What does it take to hold a surface that is greasy and polar at once? This is the problem posed by one face of a bacterial leucyl/phenylalanyl-tRNA--protein transferase, the enzyme that attaches leucine or phenylalanine to the front end of certain proteins. The target's Phe100, Phe112, Phe114, Phe127 and Trp132 offer broad aromatic patches that favor nonpolar partners. Between and around them lie the exposed backbone of a strand, from Phe114 to Asp116, and charged side chains such as Glu130, Arg136 and Arg143. A binder has to cover the first without leaving the second unsatisfied.

The binder is a nanobody, a single antibody domain that reaches its target mainly through three loops, CDR1, CDR2 and CDR3. Both chains are numbered sequentially from their first residue. Every structure and every change in binding described here is computed by a structure-prediction model, not measured.

The target's sequence: MGRSLRKTLKAGVYDIRWDTAFADVITACASTPRPGQDGTWITDEMLEAYVTLHELGFAHSVEAWAGGELKGGFYGVSLGAAFFGESMFAHAPDASKVAFTTAVERFQAWGFHFIDCQVETEHLARFGAEHWPRKRFLQALGRALQEPTRRGRWTEA
The starting nanobody's sequence: QVQLVESGGGSVQAGGSLRLSCAASGSISSIRLMGWFRQAPGKEREGVAALITSSGSTYYADSVKGRFTVSLDNAKNTVYLQMNSLKPEDTALYYCAAEKLVISGRWDDTFINYWGQGTQVTVSA

Here is the predicted structure of the unmutated complex.
């Protein structure tokens, strides 16, 4: 099932790019309405801070393109062998899911230890997501943070 | 590469217990998460229990909480599934699985890197 899904998504409606359109990705994520929230959740100052983190090589976008248009993606922050997903959007079927699945494969190949996937909170209900105990999680995260951070643009790797 | 070999399956009556074992060999230093899936006839494979190898943190499907325990013997590179108070609906082919990356809140088959061949558990009424 997992292998079949990866094959299907990799058969290639979307061209997955990294770090070519960070500002567009975070802007699209911020413009997407969220159930139960009023207004935009990110300020202009926070957006500028993330763009600066991207320019410094700590924040990254993963982008799904089709027909030369950005159809979905997500962004987050990389520290050590950990990645912290911040937000995602999709304007076409499965676009963010394809981007995320492709990203997981690269993170595995690079030897990342841990992804904190804030944007996938609905998926957590299968294992009682409210039972992710913070202190046990911090031990795994602490090991990841001992590894060097992959700074820079991830376009070539 | 990593090889996963399950053992300990068999038949028991409802209310009984079984312990499954999964021995890991090969490039095991890359494994971050280990655990168990199961697949009953005609059903999709589902996550049962998982353990983060560095911290020992465990996760369970709601249907097995309080009855099943996952544990790891680091010296033997072996993960166990202790199954108590077994029910007929626990009848399934049980798979050991390993993942090179912890994805918070997830134990699903999309990202599993290595699978065992499976061991059958049959629980009679």
């Amino acid at each position: 099932m997992g292998r079949s899904l990866r094959k299907t998504l990799k058969a290639g409606v979307y061209d997955i790019r990294w770090d070519t359109a960070f500002a567009d990705v975070i802007t699209a994520c911020a413009s997407t309405p969220r159930p139960g929230q009023d207004g935009t959740w990110i300020t202009d100052e926070m957006l500028e801070a993330y763009v600066t983190l991207h320019e410094l090589g700590f924040a990254h976008s993963v982008e799904a393109w089709a027909g030369g248009e950005l159809k979905g993606g997500f962004y987050g922050v990389s520290l050590g062998a950990a990645f912290f997903g911040e937000s995602m959007f999709a304007h076409a079927p499965d676009a963010s899911k394809v981007a995320f699945t492709t990203a997981v494969e690269r993170f595995q190949a690079w030897g990342f230890h841990f992804i904190d996937c804030q944007v996938e909170t609905e998926h957590l209900a299968r294992f009682g997501a409210e039972h992710w105990p913070r202190k046990r999680f911090l031990q795994a995260l602490g090991r990841a943070l001992q590894e060097p951070t992959r700074r820079g643009r991830w376009t070539e790797a | 590469q990593v090889q996963l070999v399950e053992s300990g399956g068999g038949s028991v009556q409802a209310g009984g217990s079984l312990r499954l074992s999964c021995a890991a060999s090969g490039s095991i230093s890359s494994i971050r998460l280990m655990g168990w899936f199961r697949q009953a006839p005609g059903k999709e494979r589902e996550g049962v229990a998982a353990l983060i190898t560095s911290s020992g943190s465990t996760y369970y499907a709601d249907s097995v909480k309080g009855r099943f325990t996952v544990s790891l013997d680091n010296a033997k590179n072996t993960v166990y599934l202790q199954m108590n108070s077994l029910k007929p609906e626990d009848t399934a082919l049980y798979y050991c699985a390993a993942e090179k990356l912890v994805i918070s809140g997830r134990w699903d088959d999309t990202f599993i890197n290595y699978w065992g061949q499976g061991t059958q558990v049959t629980v009679s009424a």

What happens with tryptophan in place of Tyr59 in CDR2 and leucine in place of Phe111 in CDR3? The pair ranks lower than the starting design, which remains the running best. In that design the binder's Tyr59 packs against the target's Phe127 and Trp132, while Phe111 sits against Phe100, Thr101 and Val104. The variant's own pose is too uncertain to show what replaces these contacts. Leucine does lack an aromatic ring, which may matter beside Phe100, but the two replacements cannot be separated.

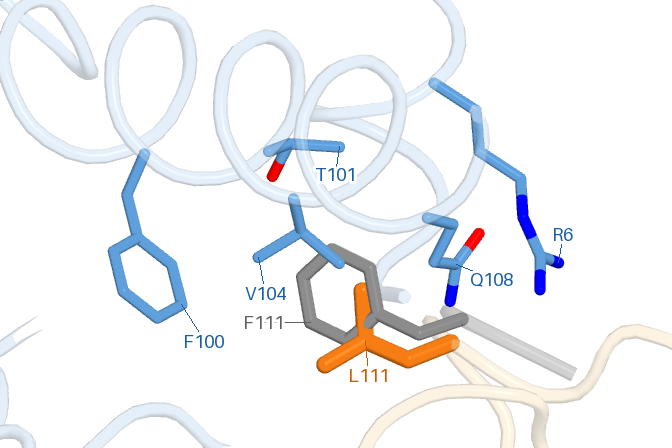
Leucine in place of the binder's Phe111, with the old side chain in gray, the new one in orange and the target's Arg6, Phe100, Thr101, Val104 and Gln108 in blue. These views use one predicted model apiece and draw its polar contacts as dashes; a bond that most other predictions lack is treated as absent in the text.

Can the binder take glutamate in place of Arg32 in CDR1, together with valine in place of Ile103 and serine in place of Thr110 in CDR3? This round ranks far lower, and the starting design stays the running best. Arg32 had packed on the target's His113 and Ile103 on its Val104, while Thr110 made only slight contact with Gly2. No reliable pose emerges for the variant. The reversal of charge at position 32 is the most drastic of the three changes and may weigh most, though nothing here isolates it.

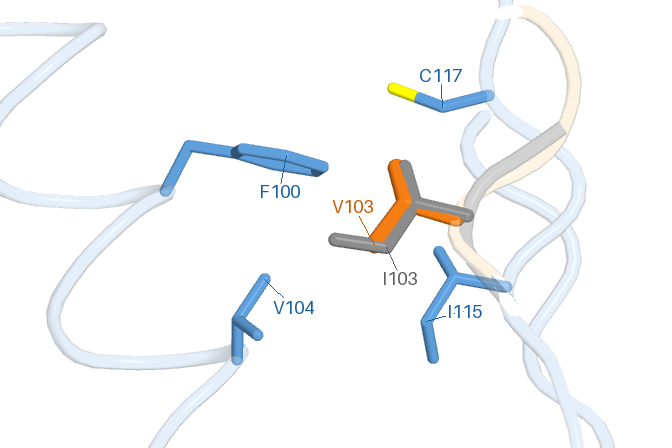
Valine in place of the binder's Ile103, shown with the target's Phe100, Val104, Ile115 and Cys117.

How does arginine fare in place of Val102, in the middle of CDR3? It is predicted to diminish binding, so the running best is unchanged. Val102 pairs backbone to backbone with the target's His113 and Ile115, and its small side chain lies on Phe114 and Trp132. The arginine's placement is not predicted with confidence. A plausible reason for the drop is that a long, charged side chain suits this nonpolar spot poorly, and here the replacement stands alone.

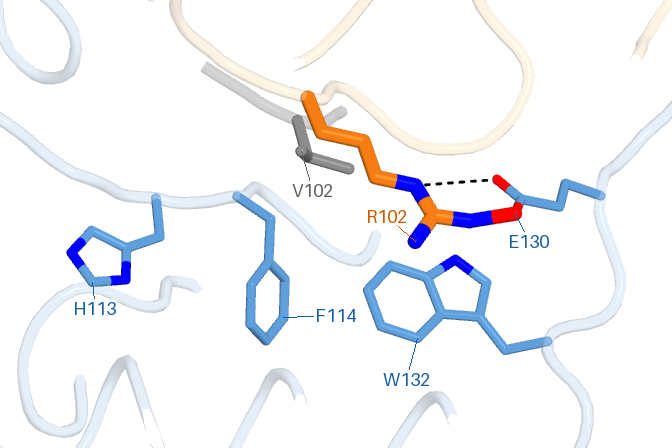
Arginine in place of the binder's Val102, shown with the target's His113, Phe114, Glu130 and Trp132.

Does it matter if valine stands in place of Thr58 in CDR2? Hardly: the variant ranks about level with the running best, which is kept. Thr58 had only grazed the target's Arg136, and the valine only grazes Glu130. The binder's neighboring Tyr59 gains packing on Glu130. With so little contact at stake before or after, a near-neutral result is unsurprising.

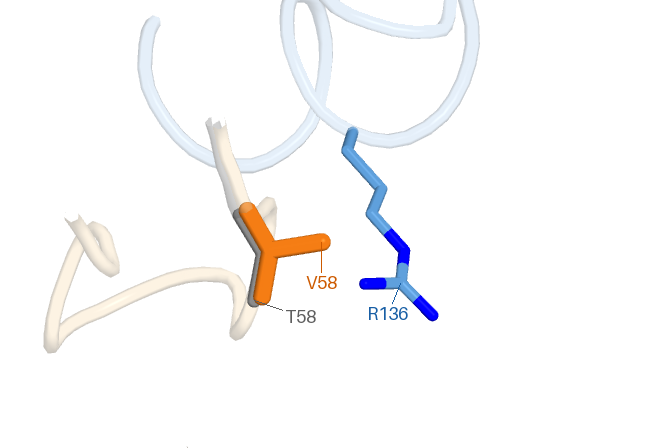
Valine in place of the binder's Thr58, shown with the target's Arg136.

What if three CDR3 positions change together, with isoleucine in place of Glu99, asparagine in place of Ser104 and isoleucine in place of Thr110? Predicted binding falls sharply, and the starting design carries on. Ser104 is the busiest of the three. Its backbone pairs with the target's Ile115, and its side chain hydrogen-bonds to Asp116 and to the backbone of Cys117. Glu99 and Thr110 touch the target only lightly, at Gln108 and Gly2. The new contacts cannot be read with confidence, but asparagine is larger than serine and may not fit so closely held a place.

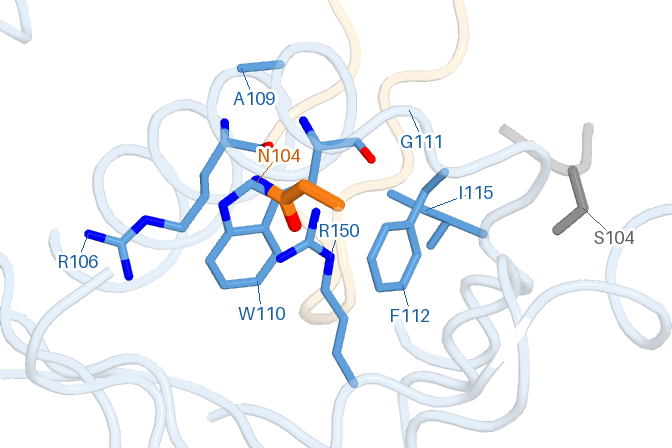
Asparagine in place of the binder's Ser104, laid onto the earlier design's pose, with the target's Arg106, Ala109, Trp110, Gly111, Phe112, Ile115 and Arg150.

And tryptophan in place of Ser55 in CDR2, alongside tyrosine in place of Phe111 in CDR3? Together they rank higher, and both are carried forward in a new running best. Ser55 had only brushed the target's Arg136 and Gln139. Trp55 packs on Trp132, Arg136 and Ala140, and its backbone hydrogen-bonds to Arg136. Tyr111 keeps the contacts Phe111 had, including the backbone hydrogen bond to Gln108. In exchange, the binder's Ser57 loses its packing on Arg136 and Tyr59 its packing on Trp132. The broad new aromatic surface at 55 probably contributes, but the two replacements were never tried apart.

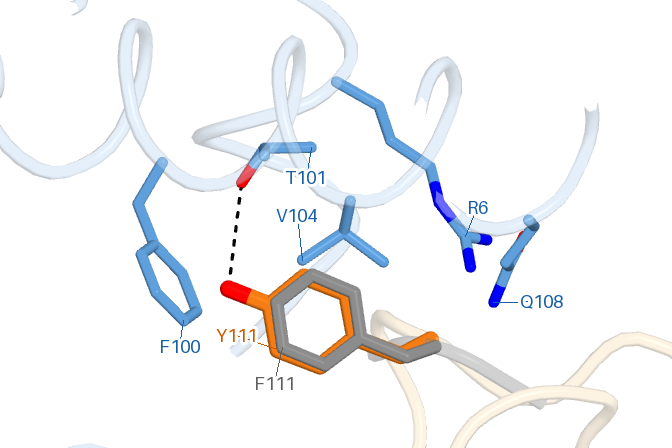
Tyrosine in place of the binder's Phe111, shown with the target's Arg6, Phe100, Thr101, Val104 and Gln108.

Would opposite charges help, with glutamate in place of Ser54 in CDR2 and asparagine in place of Asp109 in CDR3? This round comes out about even with the running best, which stays as it was. Glu54 does form a salt bridge with the target's Arg143, where Ser54 had made only slight contact. Yet Asn109 loses the faint touches Asp109 had on Met1 and Arg6, and the binder's Arg106 no longer packs on Leu124. Perhaps the gain and the losses cancel.

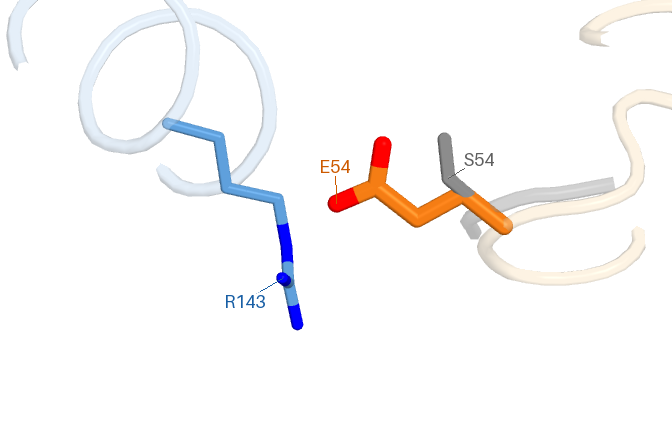
Glutamate in place of the binder's Ser54, shown with the target's Arg143.

What do tyrosine in place of Arg32, tyrosine in place of Ser54 and threonine in place of Glu99 do in combination? They are predicted to diminish binding greatly, and none is kept. The contacts do not explain why. Tyr32 still packs on the target's His113, Tyr54 packs on Arg143 where Ser54 had barely reached it, and Thr99 hydrogen-bonds to Gln108. The round is a caution that a fuller list of contacts need not mean a better predicted binder.

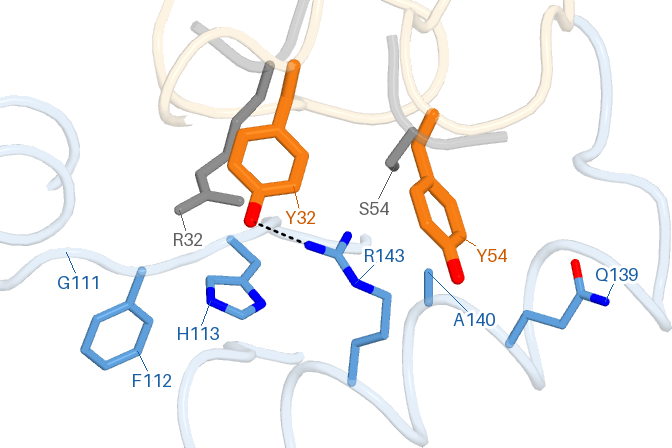
Tyrosine in place of the binder's Arg32 and Ser54, shown with the target's Gly111, Phe112, His113, Gln139, Ala140 and Arg143.

Is there room for arginine in place of Gly56 in CDR2, with asparagine in place of Asp108 in CDR3? The pair ranks lower, leaving the running best in place. Gly56 had lightly touched the target's Arg136, whereas Arg56 finds no lasting partner. One possible reason is that two positive charges repel each other. Asp108 trades a slight contact with Met1 for an equally slight one with Arg126, so its share in the result is unclear.

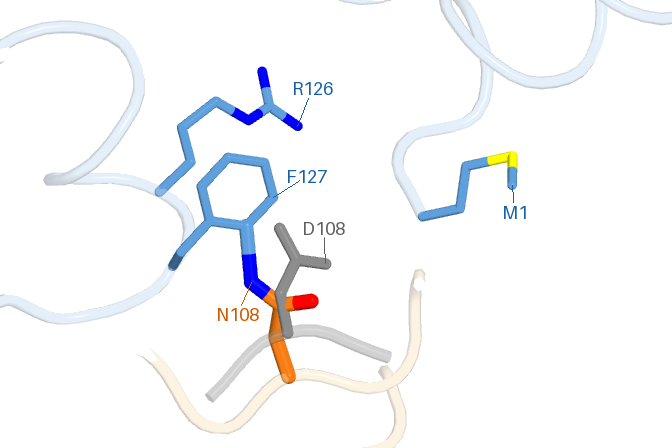
Asparagine in place of the binder's Asp108, shown with the target's Met1, Arg126 and Phe127.

What follows from alanine in place of Arg32, tyrosine in place of Glu99 and arginine in place of Asp108? A steep drop in the ranking, with the running best again unchanged. Arg32 had packed on the target's His113, while Glu99 and Asp108 made only passing contact with Gln108 and Met1. The variant's pose is not reliable enough to show the new contacts. Alanine removes nearly all of the arginine side chain, a likely loss, but the other two replacements may share the blame.

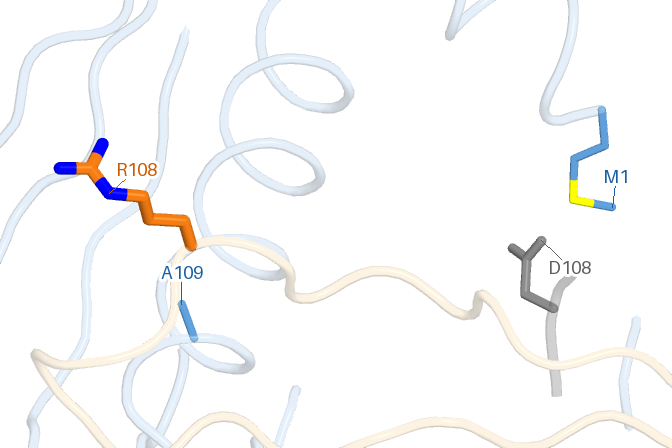
Arginine in place of the binder's Asp108, laid onto the earlier design's pose, with the target's Met1 and Ala109.

What if position 102 takes alanine in place of Val102? This single replacement is predicted to boost binding, and it joins the running best. Ala102 keeps the backbone pairing with the target's His113 and Ile115 and still packs on Phe114, giving up only Trp132. Around it, the binder's Trp55 gains packing on Phe114 and Phe137 but loses its backbone hydrogen bond to Arg136. The Ser57 side chain gains a hydrogen bond to the backbone of His131. Ile52 and Tyr59 each lose a contact with Trp132. The smaller side chain may leave more room for Trp55 to settle.

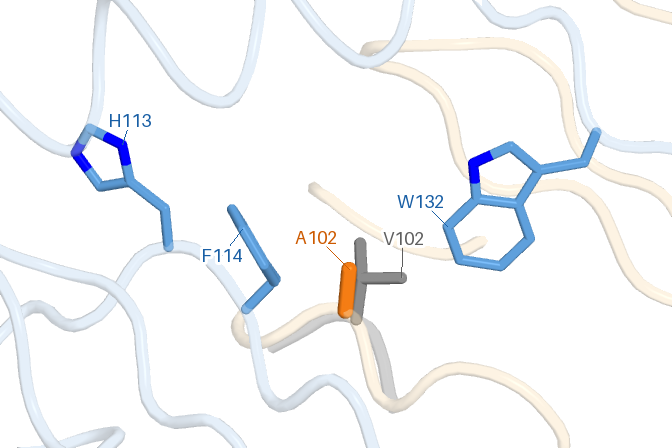
Alanine in place of the binder's Val102, shown with the target's His113, Phe114 and Trp132.

Does the charge at position 99 matter, if glutamine stands in place of Glu99 in CDR3? Apparently not much: the variant ranks about the same, and the running best keeps its glutamate. Glu99 has no steady contact with the target at this stage, and Gln99 only grazes Gln108. The binder's Arg106 loses a side-chain hydrogen bond to the backbone of Leu124, with no clear effect on the ranking.

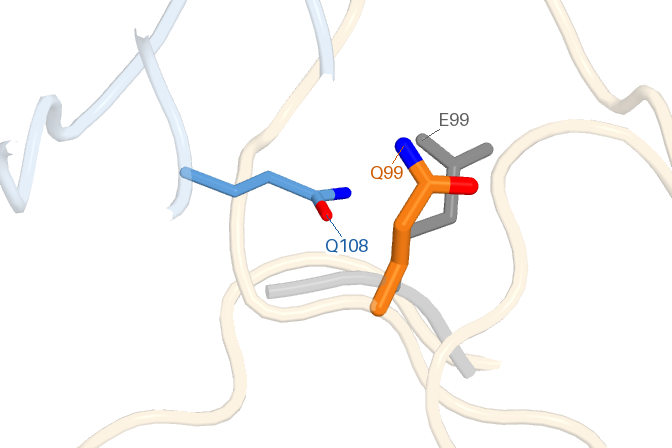
Glutamine in place of the binder's Glu99, shown with the target's Gln108.

What becomes of the design with threonine in place of Ile28 and methionine in place of Leu33, both in CDR1, plus asparagine in place of Gly105 in CDR3? It ranks higher, and all three replacements are carried forward. The contacts do not readily explain this. Positions 28 and 33 have no steady contact with the target before or after. Gly105 gives up a backbone pairing with Phe127, and Asn105 lightly touches Cys117, Gln118, Ala125, Phe127, Gly128 and Ala129. Side-chain hydrogen bonds from the binder's Ser57, Ser104 and Arg106 to the target's backbone are lost. Credit stays with the trio.

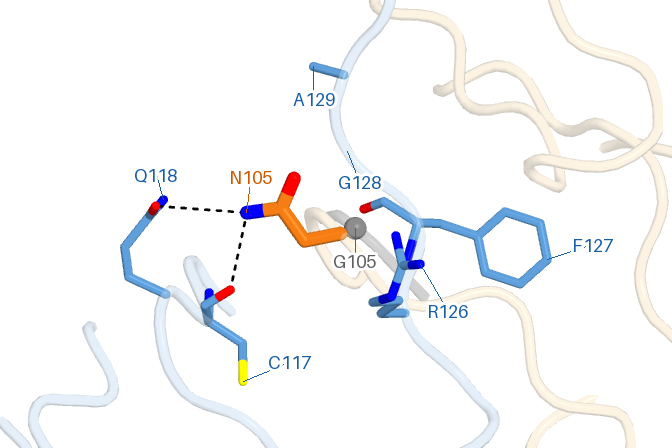
Asparagine in place of the binder's Gly105, shown with the target's Cys117, Gln118, Arg126, Phe127, Gly128 and Ala129.

Can CDR3 do with less, with glycine in place of Ser104 and threonine in place of Asn113? The predicted loss is large, and the running best stands. Gly104 keeps the backbone pairing with the target's Ile115, but the serine's side-chain hydrogen bonds to Asp116 and to the backbone of Cys117 vanish. Thr113 merely brushes Gln108, to which Asn113 had hydrogen-bonded. Lost polar contacts at both places are a reasonable explanation, in proportions unknown.

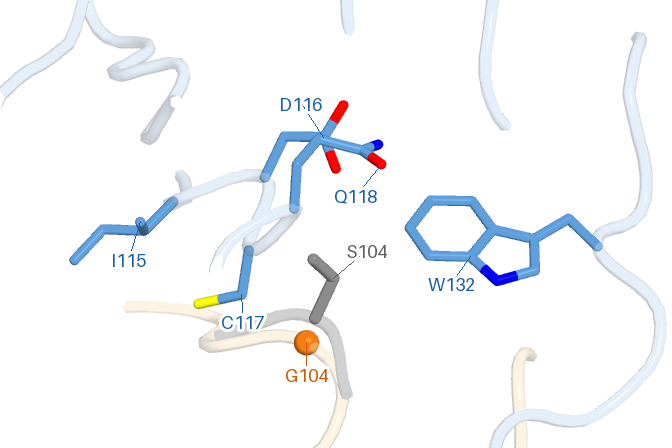
Glycine in place of the binder's Ser104, shown with the target's Ile115, Asp116, Cys117, Gln118 and Trp132.

How well does the interface absorb leucine in place of Tyr59, tyrosine in place of Leu101 and methionine in place of Arg106? Very poorly, by prediction: the round ranks far lower and nothing is kept. Leu59 holds only Ala129, where Tyr59 had also covered the target's Phe127 and Gly128. Tyr101 loses Val104 and His113. Met106 gives up a side-chain hydrogen bond to the backbone of Val119 and packing on Glu120, reaching Phe100 and Leu124 instead. Contacts made by the binder's Arg32, Ala102 and Asn113 disappear as well. The bulkier tyrosine may disturb a snug central spot, but the damage cannot be divided among the three.

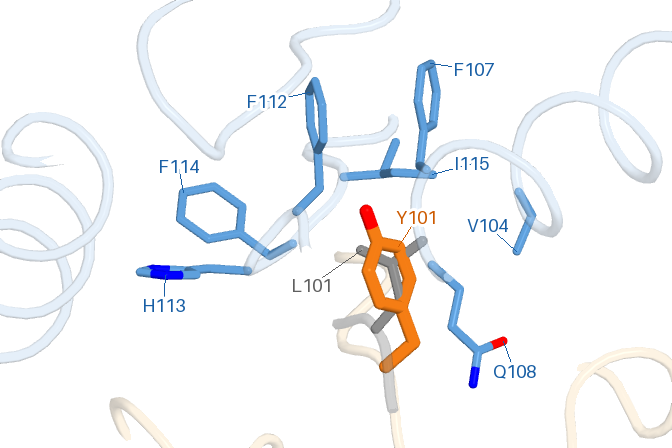
Tyrosine in place of the binder's Leu101, shown with the target's Val104, Phe107, Gln108, Phe112, His113, Phe114 and Ile115.

And histidine in place of Arg32, threonine in place of Gly56 and phenylalanine in place of Asn105? This round too ranks far lower, and the running best is untouched. The whole binder shifts on the target. His32 and Thr56 have no steady contact, while Phe105 packs on Gln108, His113 and Phe114. Trp55 loses Phe137, Tyr59 loses Ala129 and Tyr60 loses Glu130. A large aromatic side chain at 105 may favor a different placement, though it did not act alone.

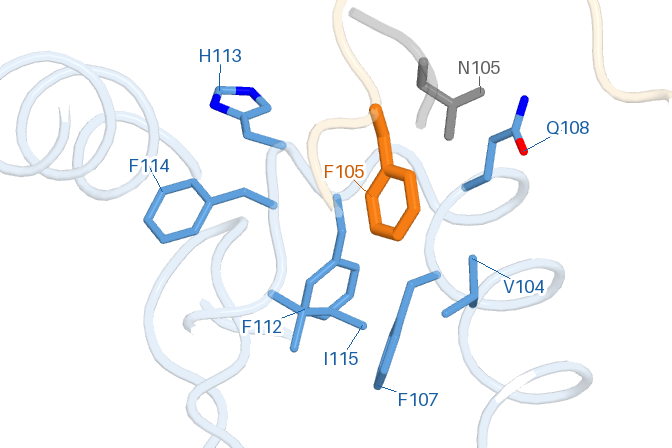
Phenylalanine in place of the binder's Asn105, with the old binder laid onto the new pose and the target's Val104, Phe107, Gln108, Phe112, His113, Phe114 and Ile115.

Which design comes out on top? The one carrying threonine at 28, methionine at 33, tryptophan at 55, alanine at 102, asparagine at 105 and tyrosine at 111. It ranks far higher than the starting design, and its interface is predicted with confidence.

The final nanobody's sequence: QVQLVESGGGSVQAGGSLRLSCAASGSTSSIRMMGWFRQAPGKEREGVAALITSWGSTYYADSVKGRFTVSLDNAKNTVYLQMNSLKPEDTALYYCAAEKLAISNRWDDTYINYWGQGTQVTVSA

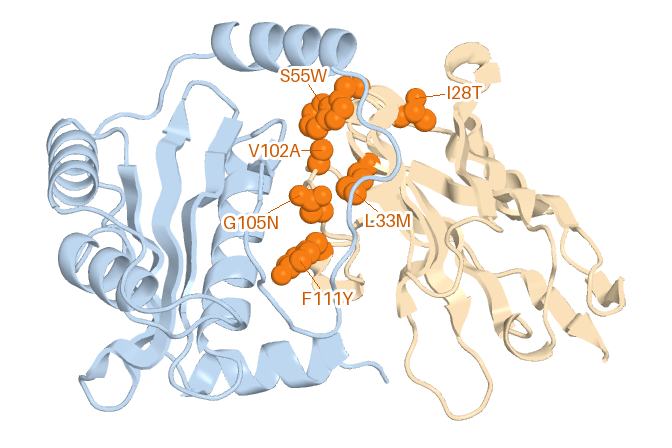
The whole final complex, with the target in pale blue, the binder in pale orange and the side chains that differ from the start as orange spheres.

What, then, does this target want from a binder? The predictions favor a CDR3 that runs along the target's strand, pairing with the backbone of His113 and Ile115. The clearest lesson is at position 102, where each replacement was tried alone: small and nonpolar is best, with alanine above valine and valine above arginine. Position 101 seems to want a compact nonpolar side chain such as leucine. Position 104 seems to want serine, small yet able to hydrogen-bond, since both asparagine and glycine appear only in rounds that rank far lower.

Aromatic side chains suit the greasy patches: tyrosine at 59, tyrosine or phenylalanine at 111, and probably tryptophan at 55, though that last gain is shared with the change at 111. Arginine at 32 looks worth keeping, as four different replacements all fall in steep losses, always in company. Asn113 and Arg106 supply polar contacts that also seem worth preserving. Positions 58 and 99 tolerate at least one mild replacement each, and a new salt bridge at 54 brings no net gain in the pair where it was tried. What the predictions advise against is bulk or charge at 102, a large aromatic at 105, and trusting a longer list of contacts to mean tighter binding.